# Side-chain swaps in a minibinder for nucleoid-associated protein HKO74_13010

The target was nucleoid-associated protein HKO74_13010, from Pseudomonadota.

Target sequence: MKGGIGQLMKQAQQMQADMKKAQEEMASISVTGESGAGMVRITMTCQHQVQAVNIDDSLLDDDKEMLEDLITAAFNDAIRKVEKTVQEKFSGMTAGMQLPPGMKLPF

Starting binder: PYAYPLGYYMKEDLERMSEFLRRLEAAGGDEAAIREVLRDFRDKFINPHLFELLEEMVERALRADAAASHN

All structures and outcomes here were predicted by a model, not measured in a lab.

## 1. L53->F

The starting binder was the first baseline. Its L53, in helix 3, lay against target M15, M103 and L105. With phenylalanine there, predicted binding improved. The ring kept those neighbours and reached target K104, probably filling this hydrophobic patch more fully. This variant became the baseline.

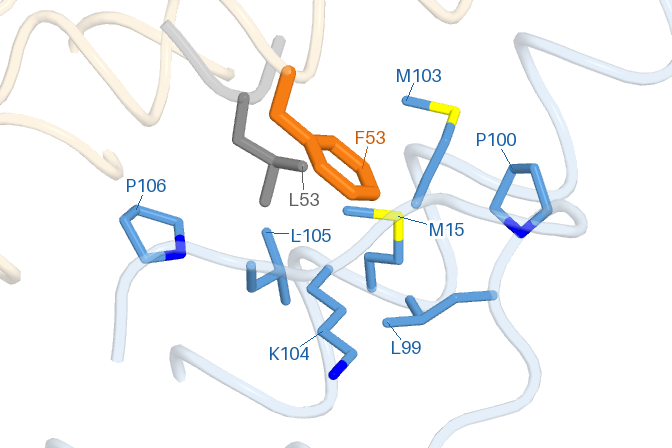
L53->F near target M15 and M103 to P106, with the old side chain gray, the new one orange and target residues blue. Only one of the repeated predictions is pictured each time, with dashes for its possible hydrogen bonds; some don't hold up in repeat predictions, and the text doesn't count them.

## 2. K11->S, L24->K, E25->A, L50->I

In helix 1, K11 grazed target Q23, L24 touched target M9 and E25 touched target M1; L50, in helix 3, met target M19. The variant was far less likely to bind, by the model. It had no reliable placement, so contacts could not explain why.

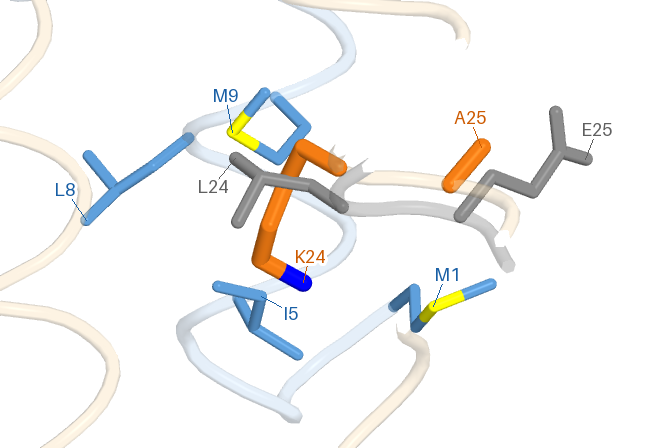
L24->K and E25->A with target M1, I5, L8 and M9.

## 3. L24->P, G29->S, V58->L

L24 rested on target M9, loop residue G29 brushed target M1 and K2, and V58 met target L8. Predicted binding fell sharply. Neither P24 nor L58 held a stable contact, and S29 only grazed target I5. Proline may have disrupted helix 1, though it was not tested alone.

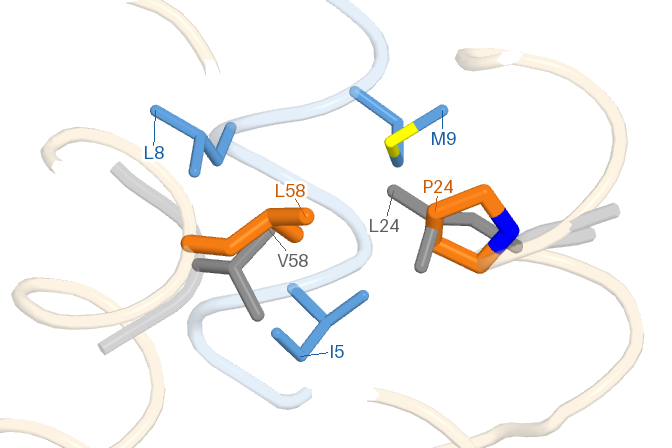
L24->P and V58->L with target I5, L8 and M9.

## 4. L50->F

L50 sat against target M19. This swap left predicted binding essentially unchanged. F50 added target L105, but binder A61 lost target L8, perhaps offsetting the gain. The baseline kept leucine.

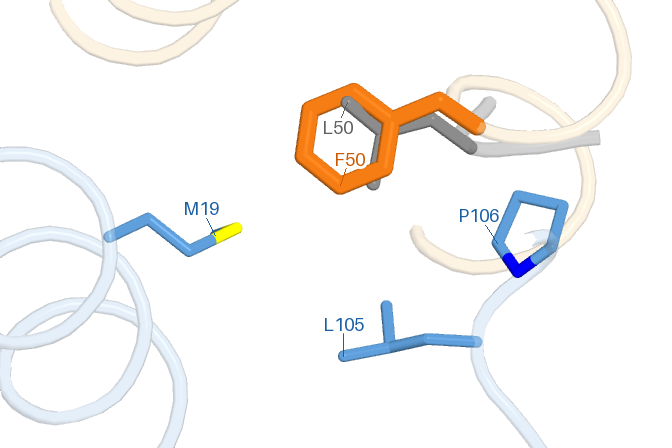
L50->F beside target M19, L105 and P106.

## 5. Y4->F

Y4, in the binder's opening loop, had no lasting target contact. The modelled interaction stayed about as strong. F4 merely skimmed target E83, suggesting the lost hydroxyl had contributed little. The swap was not kept.

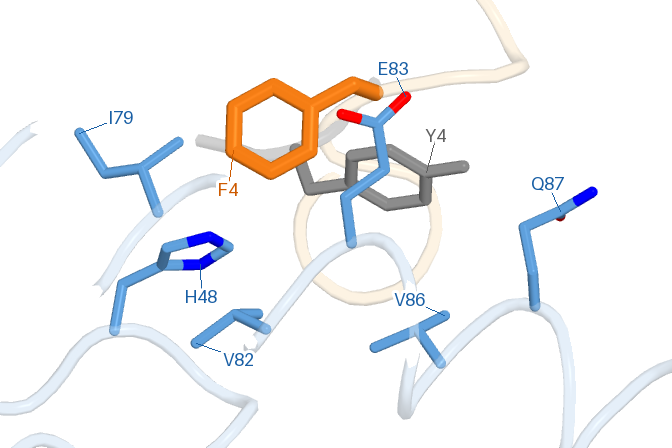
Y4->F with target H48, E83 and nearby residues.

## 6. Y4->G

This swap removed the same loosely engaged side chain entirely. Again, predicted binding hardly moved. G4 made no stable contact, and binder G7 lost its backbone hydrogen bond to target Q23. The ring seemed dispensable, but the baseline retained it.

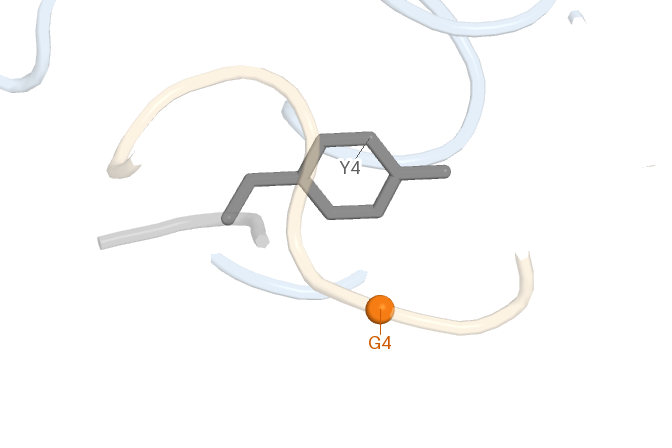
Y4->G, with the old binder overlaid on the new pose and no target residue near enough to draw.

## 7. G7->N

G7, early in helix 1, hydrogen-bonded through its backbone to target Q23. The variant was predicted to bind about equally well. N7 instead bonded to the backbone of target C46 and touched target V86, apparently an even trade. It was not adopted.

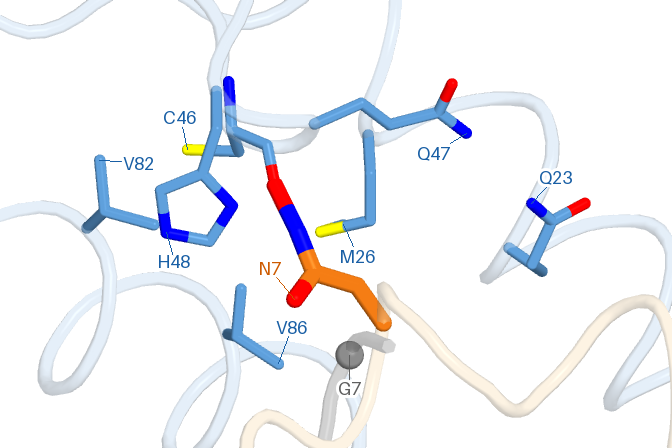
G7->N among target Q23, C46, H48 and V86.

## 8. D65->E

D65, in helix 3, touched target K2 and G4 and hydrogen-bonded to the latter's backbone. Predicted binding was much the same. E65 bonded to the backbone of target I5 instead, so either acid seemed able to cap the start of that target helix. Aspartate stayed.

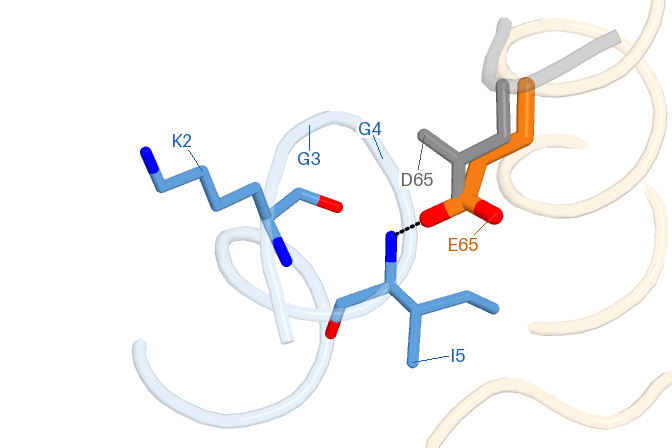
D65->E beside target K2 to I5.

## 9. G7->D, M10->E, R60->Q

G7 bonded to target Q23, and M10 nestled against target M19, F90 and F107. R60 touched target M103 and bonded to the backbone of target P101. The modelled interaction became much weaker. D7 made only glancing contacts, E10 touched just target Q23, and Q60 met target P100 without the hydrogen bond. A charge probably suited the hydrophobic site at position 10 poorly, though any swap could have contributed.

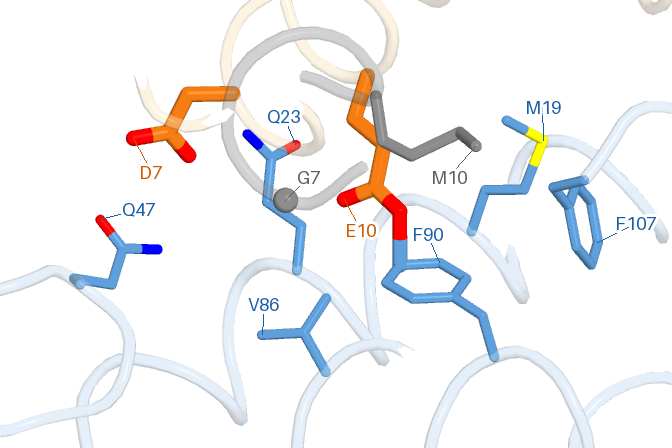
M10->E and G7->D with target M19, Q23, F90 and F107.

## 10. A3->Y, M10->S, S18->E

A3 had no stable contact, M10 lay against target M19, F90 and F107, and S18 hydrogen-bonded to target Q16. Predicted binding was reduced. Y3 found no partner, S10 and E18 made only faint contacts, and binder L6 lost target V86, Q87 and F90. Lost hydrophobic packing was a plausible cause.

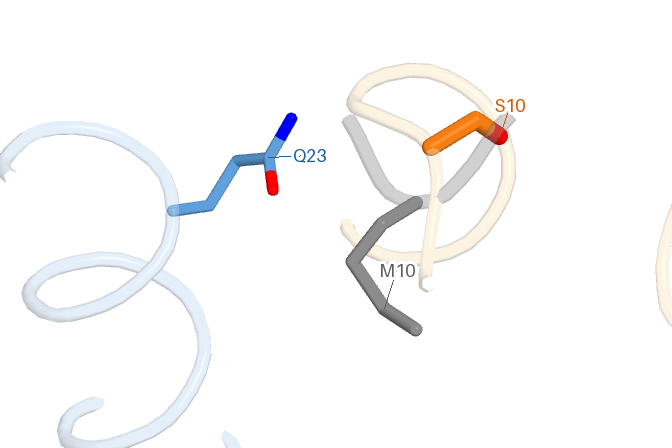
M10->S near target Q23, with the old binder overlaid on the new pose.

## 11. G7->S, M10->L, M17->F

Along helix 1, G7 bonded to target Q23, M10 met target M19, F90 and F107, and M17 touched target A12 and Q16. This variant was more likely to bind, by the model, and became the baseline. S7 hydrogen-bonded to target E83 through both backbone and side chain, and binder L6 added a backbone bond there. L10 met target Q23 and F90, while F17 added target M19. Polar anchoring and ring packing may both have helped.

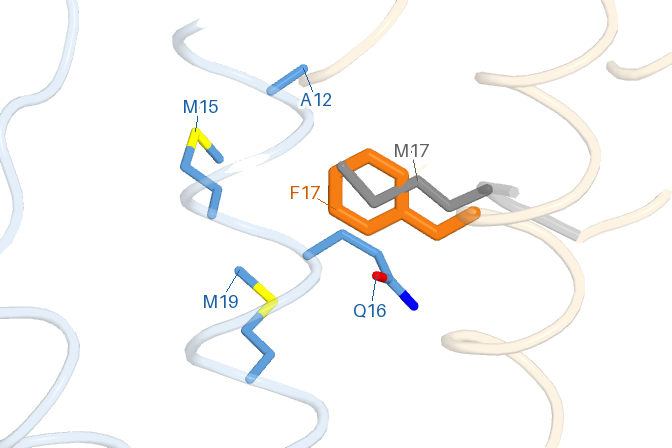
M17->F against target A12, M15, Q16 and M19.

## 12. L6->F

L6 bonded through its backbone to target E83 and lay against target V86, Q87, F90 and F107. The variant was predicted to bind worse. F6 lost target F90, and binder P5 slipped off target E83. The ring apparently fitted less well in this baseline.

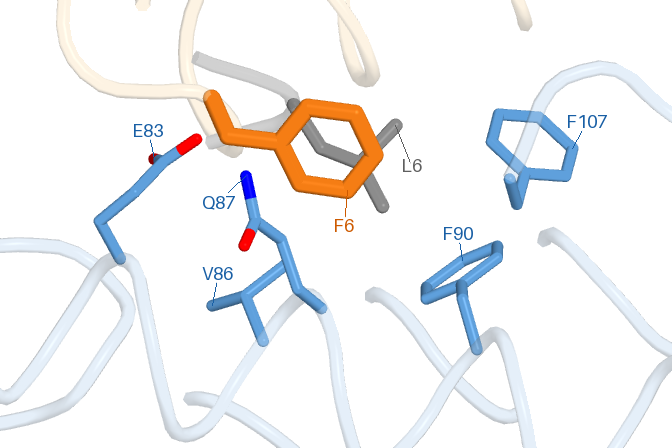
L6->F among target E83, V86, Q87, F90 and F107.

## 13. F53->L

F53 spanned target M15, M103, K104 and L105. Restoring leucine weakened the modelled interaction. L53 held only target M103 and L105, supporting the idea that the larger ring bridged the target's helix and tail better.

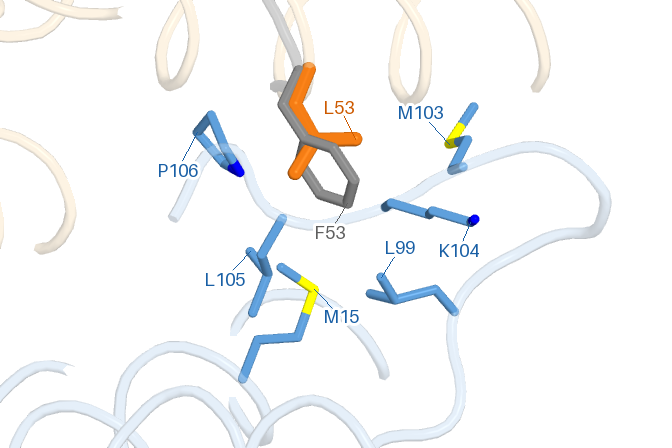
F53->L near target M15 and M103 to P106.

## 14. L6->F, Y9->M, H49->E, L50->F

L6 touched target E83, V86, Q87, F90 and F107. Y9 and L50 also met target F107, and H49 met target P106. Predicted binding improved, making this the baseline. All these contacts survived, F50 added target M19 and P106, and binder N47 bonded to the backbone of target P106. Since F6 alone had hurt and F50 alone had been neutral on an earlier baseline, their value probably depended on their neighbours. Perhaps the slimmer M9 made room around target F107.

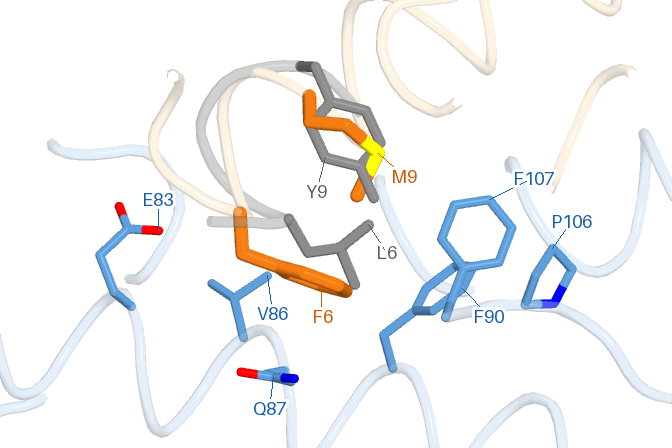
L6->F and Y9->M with target E83, F90, P106 and F107.

## 15. F6->Y, E25->A, N47->Q

F6 occupied the patch around target F90, E25 grazed target M9 and Q13, and loop residue N47 bonded to target P106. The variant was less likely to bind, by the model. Y6 lost target F90, A25 remained peripheral, and Q47 lost the hydrogen bond. The added hydroxyl or the longer amide could have spoiled the fit.

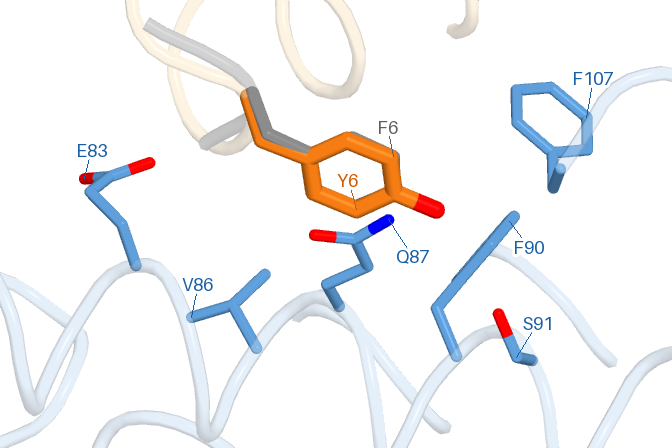
F6->Y among target V86, Q87, F90, S91 and F107.

## 16. L10->Y, E25->K, F53->L

L10 touched target Q23 and F90, E25 skimmed target M9 and Q13, and F53 covered target M15 and M103 to P106. Predicted binding dropped steeply. Y10 held no stable contact, K25 stayed peripheral, L53 covered less, and binder F6 lost its bond to target E83. Tyrosine may have been too bulky, compounding a reversion already unfavorable alone.

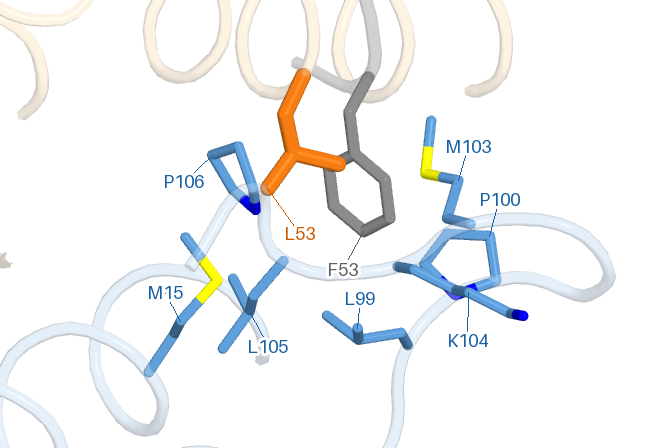
F53->L with target M15 and M103 to P106.

## 17. F17->Y

F17 lay across target A12, M15, Q16 and M19. There was little change in predicted binding. Y17 gained a hydrogen bond to the backbone of target A12 but lost target M15, seemingly a balanced exchange. Phenylalanine remained.

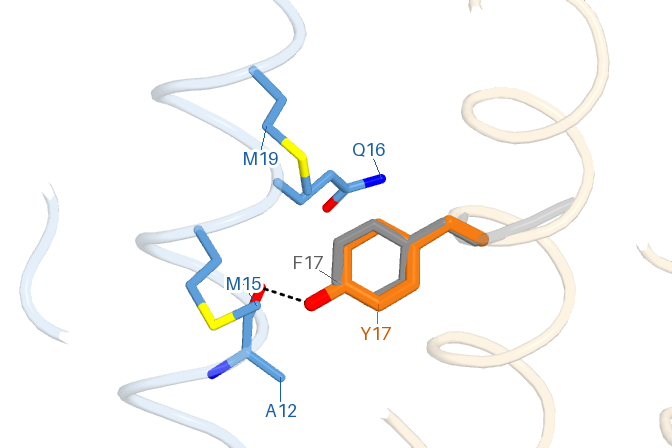
F17->Y against target A12, M15, Q16 and M19.

## 18. F17->W, L24->F, E49->K

F17 covered target A12, M15, Q16 and M19, L24 met target M9, and E49 met target P106. The variant was predicted to bind far worse. Yet W17 bonded to target A12 and reached target L105, F24 added target I5 and L8, and K49 kept its contact. Binder P5, M9 and L10 each lost a partner, so the larger rings may have displaced helix 1.

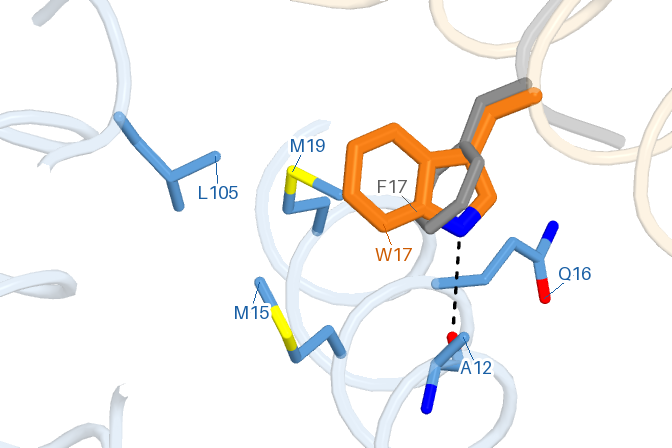
F17->W with target A12, M15, Q16, M19 and L105.

## 19. F6->V, E25->I, D65->W

F6 lay against target V86, Q87, F90 and F107, E25 grazed target M9 and Q13, and D65 bonded to the backbone of target G4 and I5. The modelled interaction got far weaker. I25 settled on target M9, but V6 kept only its backbone bond to target E83, and W65 merely brushed target K2. Losing hydrophobic packing and the helix cap together probably outweighed the gain.

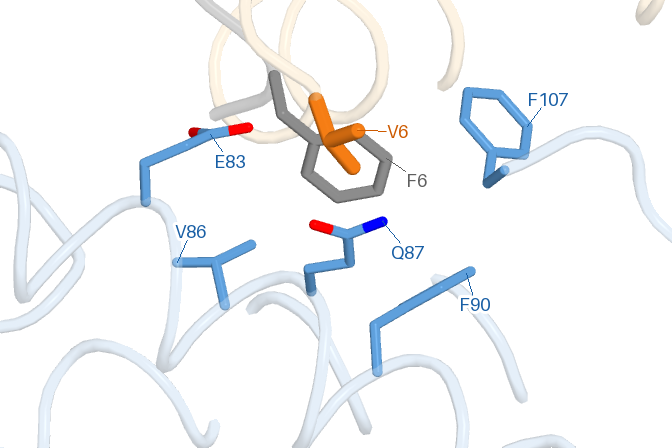
F6->V among target E83, V86, Q87, F90 and F107.

## What the predictions favor

The best design was variant 14, which also carried the swaps of variants 1 and 11. It was predicted to bind far better than the start, with a confidently modelled interface.

Final binder: PYAYPFSYMLKEDLERFSEFLRRLEAAGGDEAAIREVLRDFRDKFINPEFFEFLEEMVERALRADAAASHN

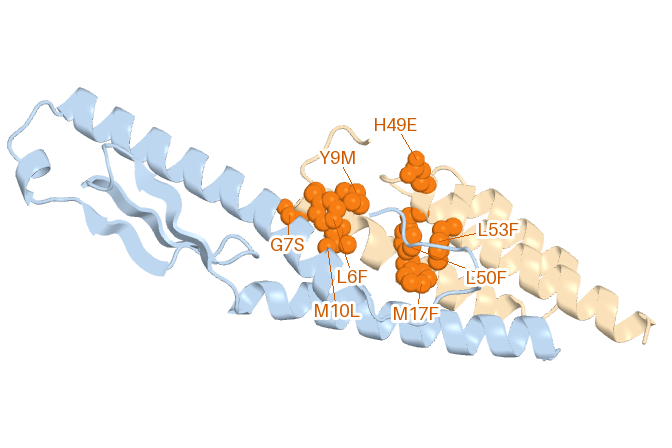
The final complex, with the target pale blue, the binder pale orange and side chains differing from the start as orange spheres.

The predictions favor a largely hydrophobic binder face. The clearest case was phenylalanine at 53, bridging target M15 and the M103 to P106 tail. Position 17 accepted phenylalanine or tyrosine against the target's first helix, and position 10 suited leucine or methionine near target F90. Binder F6, M9 and F50 surrounded target F107, with F6 favored only in combination. Binder M57, A61 and L62, never varied, covered the region around target I5 and L8.

At the edges, the favored design had polar hydrogen-bonding side chains: S7 to target E83, S18 to target Q16, N47 and R60 to the tail's backbone, and an acid at 65 to the backbone at target G4 or I5. Position 4 mattered little.

The predictions disfavor leucine at 53. More tentatively, because these swaps came in groups, they argue against polar or bulky residues at 10, valine or tyrosine at 6, tryptophan at 17 or 65, and replacing L24.